# Tuning a minibinder against a bacterial antibiotic biosynthesis monooxygenase

The target was a bacterial antibiotic biosynthesis monooxygenase.

Target sequence: MLARTWRGVTKATDADAYQTYLEETGLKNYRATPGNLGAYCLRRVHGERAEFLLVTLWESMDAIRRFAGPSPEQAVFYPEDERFLIDKDLHVTHYEVPFASVAGAR

Starting minibinder: QEFDAGSPEDVRRAAETYDVGDPEDRKAFVRFLERAAEVAAEKGDPGMAHALRKKAYILENADPDHPYLEEFGEYVSAFLEEFFVPLLAQ

Modelled complex:
């Protein structure tokens, strides 16, 4: 299992709009990609800025390439994605996930 | 070739026709995906519209000699058939 992480920063006043944008556009693309295992959108507002950390979980690097294309270490920015961002990672970070424990089996 | 992104049959044919390894086919496929995104937006599916625009953007900006470009193109074709074509039937 692999984690793909990316961080972006908006103005605090744009945080709610950006979160709604991510939810409406990003979740369908993750869930439609074979080998996606889940996604977390983490948000922290401090001062005049909001930080977003996207953590997506994948079975393999092949699954990540289905989502992100041939060069998976590069962050993929559609121009509309950037309209809120005042800072962003240009490269994503991939981590091995040797174990995970998630509450919420129902 | 002009494919109608609102027609399930034309979408299937477009998905089978474009060779992303050929620069002109890749450009044509990018434009087709952009039209498909417009159709998805018109059908009230902003998530599908964004997914199609992002796939088009990846194809347009990928290194043309990248060893995984063809595999990504095949995934985009499968995505159209599996997820976009059913949207057209709604």
């Amino acid at each position: 299992m692999l984690a793909r992480t990316w961080r972006g920063v908006t103005k605090a006043t744009d945080a709610d709009a950006y979160q709604t944008y991510l939810e409406e556009t990003g979740l369908k693309n993750y869930r439609a990609t074979p080998g996606n295992l889940g996604a977390y959108c983490l948000r922290r507002v401090h001062g005049e800025r909001a930080e977003f950390l996207l953590v997506t979980l994948w079975e393999s690097m092949d699954a990540i390439r289905r989502f992100a294309g041939p060069s998976p270490e590069q962050a993929v920015f559609y121009p509309e994605d950037e309209r809120f961002l005042i800072d962003k990672d240009l490269h994503v970070t991939h981590y091995e996930v040797p174990f995970a424990s998630v509450a919420g089996a129902r | 070739q002009e494919f109608d992104a609102g027609s399930p049959e034309d979408v299937r044919r477009a998905a089978e026709t474009y060779d992303v390894g050929d620069p002109e086919d890749r450009k044509a496929f990018v434009r087709f995906l952009e039209r498909a995104a417009e159709v998805a937006a018109e059908k009230g599916d902003p998530g599908m519209a964004h997914a199609l625009r992002k796939k088009a953007y990846i194809l347009e900006n990928a290194d043309p000699d990248h060893p995984y470009l063809e595999e990504f193109g095949e995934y985009v074709s499968a995505f159209l058939e599996e997820f976009f074509v059913p949207l057209l039937a709604q």

All structures and binding outcomes here were predicted by computer, and none was measured.

## Helix 3 and the target's Thr25 and Tyr78

Round 1 introduced His50Phe/Tyr57Met/His66Asn into the binder, and computed binding rose sharply. On helix 3, His50 had hydrogen-bonded to target Tyr21 and Asp81. Phe50 gave up those bonds, lay against target Glu24, Thr25 and Tyr78, and made a backbone hydrogen bond with Tyr78, suggesting that this patch suited a nonpolar ring. Met57 kept the tyrosine's contacts with target Val76 and Tyr78, while loop residue Asn66 retained target Pro70 and added a hydrogen bond to Ser71. The three mutations shared the credit and became the baseline.

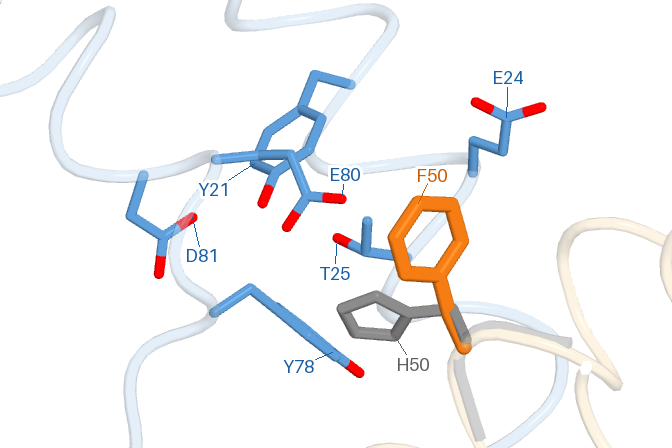
His50Phe, with the old side chain gray, the new one orange, and target residues including Tyr21, Thr25 and Tyr78 blue. These views use one predicted model apiece and draw its polar contacts as dashes; the description keeps to bonds found in a majority of the models.

Round 2 tried Phe50Gln/Tyr68Trp, with a strongly negative predicted effect. Gln50 hydrogen-bonded to target Tyr21, Thr25, Gly26 and Asp81 but lost Glu24 and Tyr78. Trp68, on helix 4, still rested on target Arg65 and Pro70. The added hydrogen bonds may have been poor compensation for the ring, since polar groups must shed water to form them.

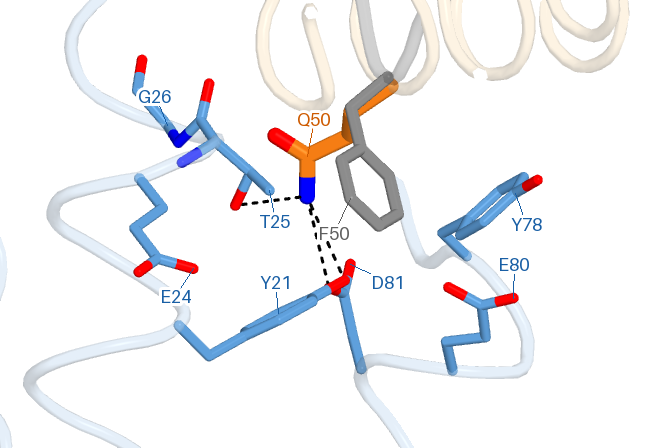
Phe50Gln among target Tyr21, Thr25, Gly26 and Asp81.

With Phe50Leu/Lys55Leu/Phe79Leu in round 3, computed binding fell steeply. The mutations removed the ring at 50, Lys55's hydrogen bond to target Asn29 and the ring that lay on target Ala32. The binder could not be placed reliably, so the leucines' contacts were unknown.

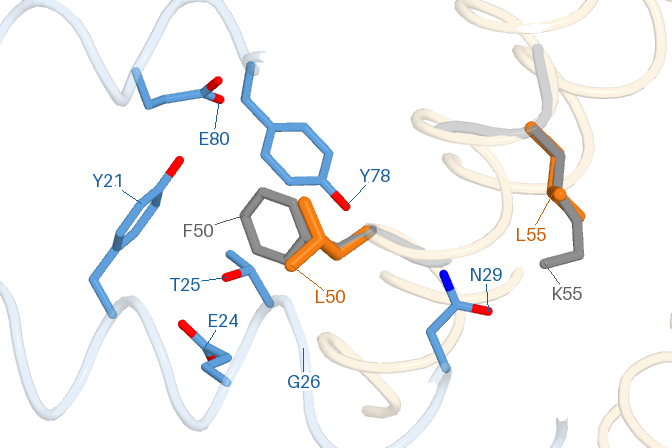
Phe50Leu/Lys55Leu laid onto the earlier design's pose, near target Thr25, Asn29 and Tyr78.

Round 4, Ala51Ile/Phe79Met, lowered computed binding. Ala51 had touched target Asn29, and the branched isoleucine also reached Lys28, while Met79 let go of target Ala32. Binder Pro46 and Phe50 lost target Glu24, and binder Arg53 lost its salt bridge to target Glu80. Extra bulk at 51 may have shifted helix 3.

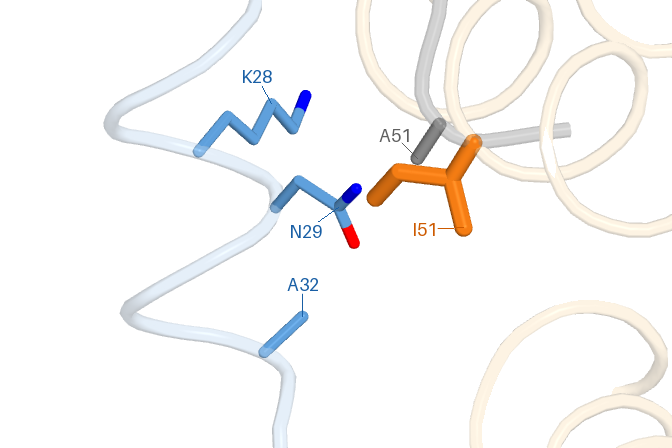
Ala51Ile beside target Lys28, Asn29 and Ala32.

Phe50Leu/Ala51Arg followed in round 5, and computed binding went far down. Leu50 held target Thr25 and Tyr78 but lost Glu24 and the backbone hydrogen bond. Arg51 reached target Lys28 as well as Asn29, and binder Asp45 lost its salt bridge to that lysine. A long, positive side chain plausibly made a poor neighbor for the pair.

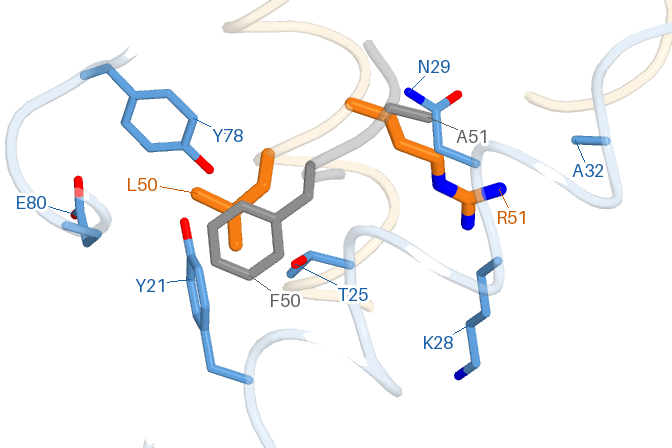
Phe50Leu/Ala51Arg with target Thr25, Lys28, Asn29 and Tyr78.

## Helices 3 and 4 along the target's loops

In round 6, Met48Leu/Lys54Tyr/Phe72Gly had a large negative predicted effect. No trustworthy complex emerged. In the baseline, Met48 had grazed target Lys28, Lys54 had lain along target Val76 and Tyr78, and Phe72 had covered target Arg66, Gly69 and Pro70. Glycine removed that cover and may also have loosened helix 4.

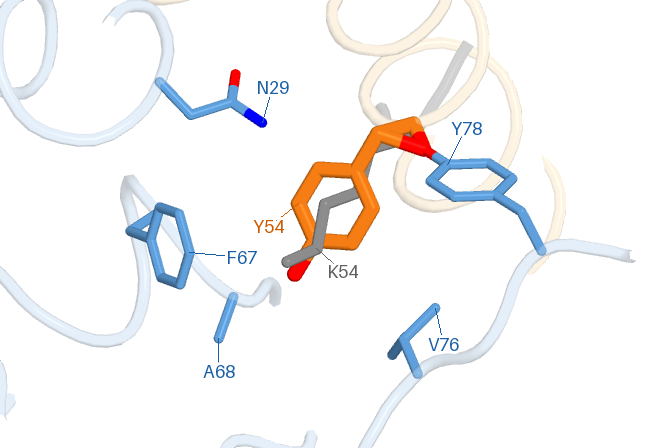
Lys54Tyr near target Phe67, Val76 and Tyr78.

Round 7 brought Phe50Tyr/Met57Phe/Phe83Ser, and computed binding went down. Tyr50 hydrogen-bonded to target Asp81 but left Glu24. Phe57 spread onto target Phe77 and Pro79, whereas Ser83 lost target Ala32. The salt bridge from binder Asp45 to target Lys28 also disappeared, so the new contacts seemed to come at the expense of those near the start of helix 3.

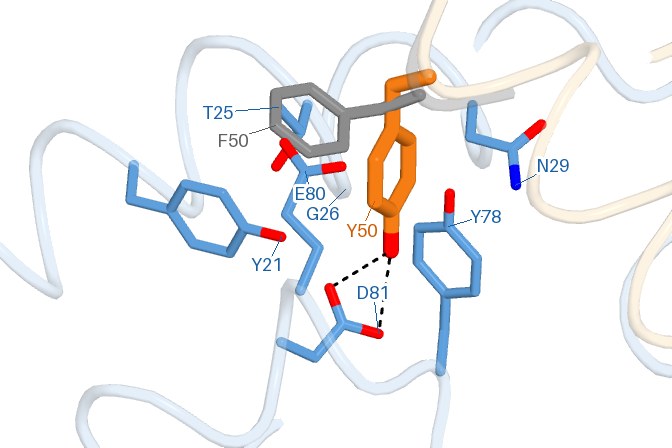
Phe50Tyr among target Thr25, Asn29, Tyr78 and Asp81.

For Phe72His/Phe83Lys in round 8, the predicted effect was strongly negative. His72 kept the phenylalanine's partners and added a hydrogen bond to the backbone of target Arg65, while Lys83 only brushed target Ala32. These local changes hardly explained the drop, although farther away the binder lost its packing on target Glu24 and its salt bridge to Lys28.

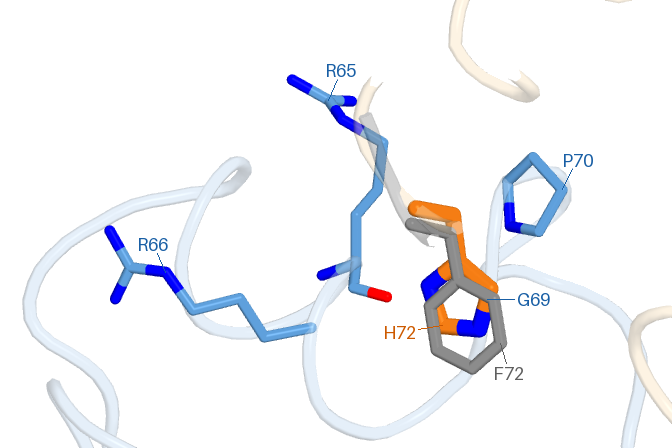
Phe72His beside target Arg65, Arg66, Gly69 and Pro70.

Round 9 combined Phe50Tyr/Leu69Phe/Tyr75Trp, and computed binding dropped a long way. On helix 4, Phe69 pressed more fully on target Pro70, and Trp75 added target Pro34 and a hydrogen bond to the Arg66 backbone. Tyr50 again traded target Glu24 for Asp81, and binder Arg53 and Lys54 lost target Glu80 and Tyr78, respectively. The extra packing apparently could not offset the disturbance along helix 3.

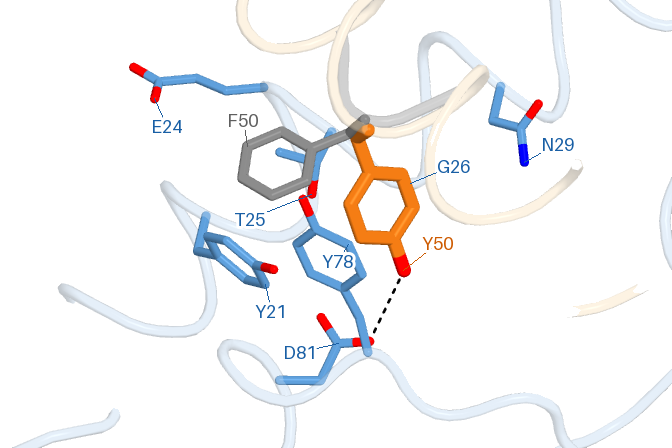
Phe50Tyr with target Glu24, Thr25, Tyr78 and Asp81.

Phe50Pro/Tyr68Leu, in round 10, sent computed binding sharply down. The binder's position was too uncertain to assign contacts. The rings facing target Tyr78 and Pro70 were gone from these positions, and proline, which lacks a backbone amide hydrogen, may have distorted helix 3.

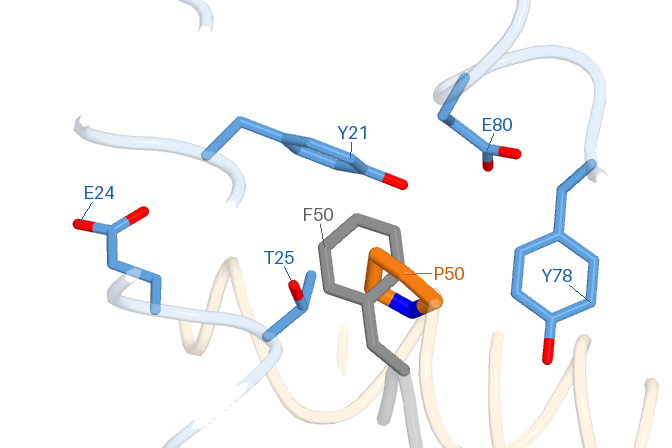
Phe50Pro near target Glu24, Thr25 and Tyr78.

## Around the target's Phe67, Pro70 and Tyr78

Round 11 tested Glu2Asp/Lys54Arg, and the predicted effect was positive. Arg54 kept the lysine's contacts with target Val76 and Tyr78, and also packed against target Phe67 and hydrogen-bonded to its backbone. Its broad guanidinium group probably gained more than it paid for approaching the like charge of target Arg4. Binder position 2 had no persistent target contact before or after, making Arg54 the likelier contributor, though it was not tested alone. Both mutations entered the baseline.

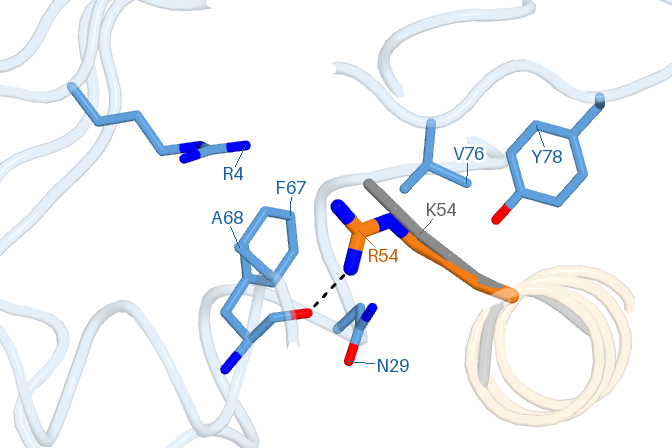
Lys54Arg among target Arg4, Phe67, Val76 and Tyr78.

In round 12, Pro46Glu/Phe50Asp/Tyr68Asp greatly reduced computed binding. No dependable arrangement was found. Pro46 and Phe50 had both rested on target Glu24, so carboxylates there were probably repelled, and Asp68 removed the ring that had covered target Arg65 and Pro70.

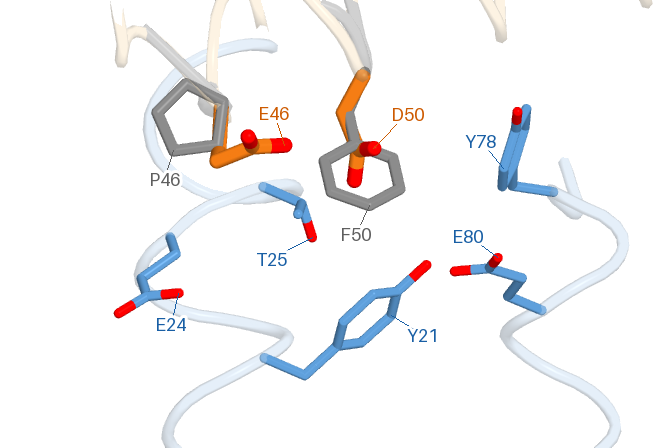
Pro46Glu/Phe50Asp near target Glu24, Tyr78 and Glu80.

Round 13 made Arg53Tyr/Phe72Val, and the predicted effect was heavily negative. With the complex unresolved, only the old contacts offered clues. Neutral tyrosine could not reproduce Arg53's salt bridge to target Glu80, and valine was probably too short to replace Phe72 over target Arg66, Gly69 and Pro70.

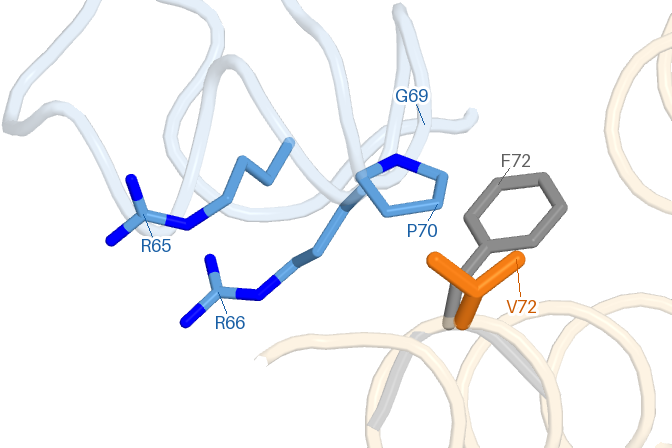
Phe72Val laid onto the earlier design's pose, beside target Arg66, Gly69 and Pro70.

With Arg54Phe/Asn66Trp in round 14, computed binding went down steeply. The binder found no convincing placement. Phenylalanine could not supply the arginine side chain's hydrogen bonding near target Phe67, and tryptophan may have been too bulky for the loop where Asn66 had bonded to the backbone of target Pro70.

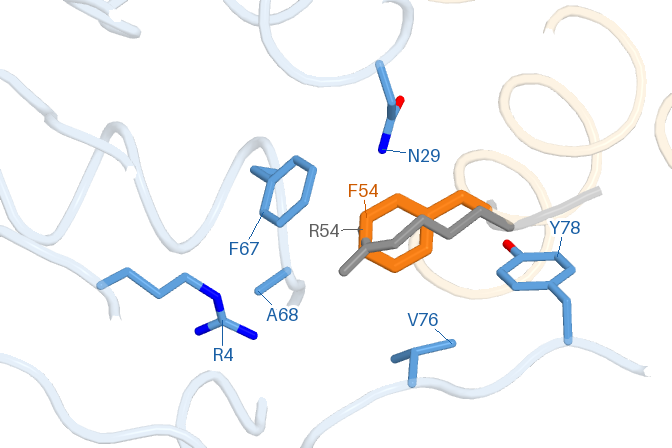
Arg54Phe with target Arg4, Phe67, Val76 and Tyr78.

## Helix 4 and the target's Ala32 and Pro34

Round 15 introduced Pro8Glu/Phe83Asn, and computed binding went up. Asn83 only skimmed target Ala32, where the phenylalanine had packed, and position 8 on binder helix 1 made no lasting target contact in either form. Binder Asp45 gained packing against target Lys28, but the contacts did not clearly explain the improvement. Both mutations joined the baseline.

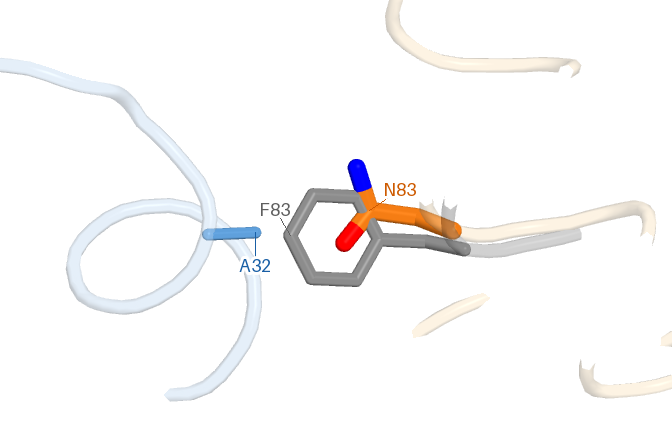
Phe83Asn beside target Ala32.

Met57Trp/Tyr75Glu, in round 16, had a large negative predicted effect. Trp57 touched target Val76 instead of Tyr78, and Glu75 kept target Arg66 but lost Pro34. Packing on target Glu24 and Lys28 also receded. Even beside an arginine, a carboxylate seemed a poor substitute for the tyrosine ring, though the tryptophan could equally have been responsible.

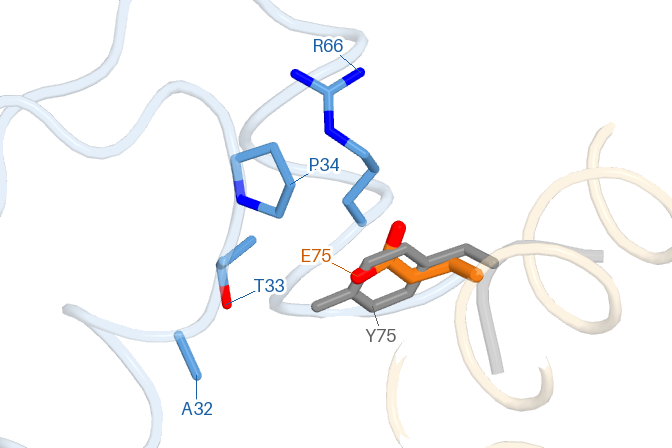
Tyr75Glu near target Ala32, Thr33, Pro34 and Arg66.

## The whole interface

The best design came from round 15 and carried Glu2Asp/Pro8Glu/His50Phe/Lys54Arg/Tyr57Met/His66Asn/Phe83Asn. Its interface was modelled with confidence, and its computed binding was far above that of the start.

Final sequence: QDFDAGSEEDVRRAAETYDVGDPEDRKAFVRFLERAAEVAAEKGDPGMAFALRRKAMILENADPDNPYLEEFGEYVSAFLEENFVPLLAQ

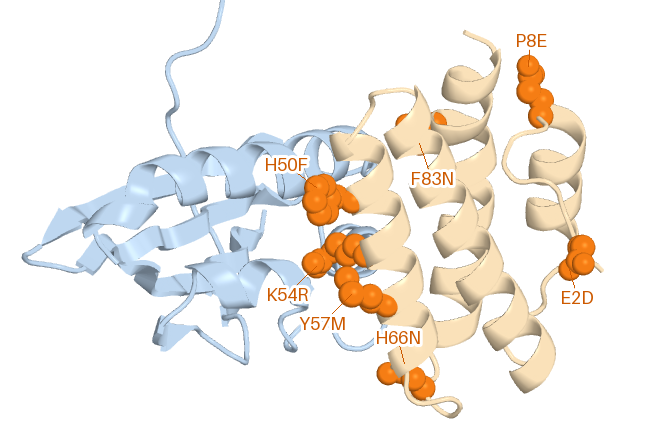
The final complex, with the target pale blue, the binder pale orange, and side chains that differ from the start as orange spheres.

The predictions favored a binder whose helix 3 gathered around target Tyr78: phenylalanine at 50, arginine at 53 to pair with target Glu80, arginine at 54 to reach the backbone of target Phe67, and flexible methionine at 57. They also favored keeping binder Asp45 and Pro46 on target Lys28 and Glu24, respectively, with a small Ala51 and a hydrogen-bonding Lys55 at target Asn29. Around target Pro70, they preferred a compact, polar Asn66 and aromatic Tyr68 and Phe72 in the binder, whose Tyr75 spanned target Pro34 and Arg66. A ring at binder position 83 was dispensable.

The predictions disfavored designs that replaced Phe50, even with tyrosine, enlarged Ala51, put aromatics at 53 or 54, placed acids opposite target Glu24, or altered the rings at binder positions 68, 72 and 75. Because mutations always came in groups, each preference remained an inference. Added contacts repeatedly failed to raise computed binding when those at the start of helix 3 were lost.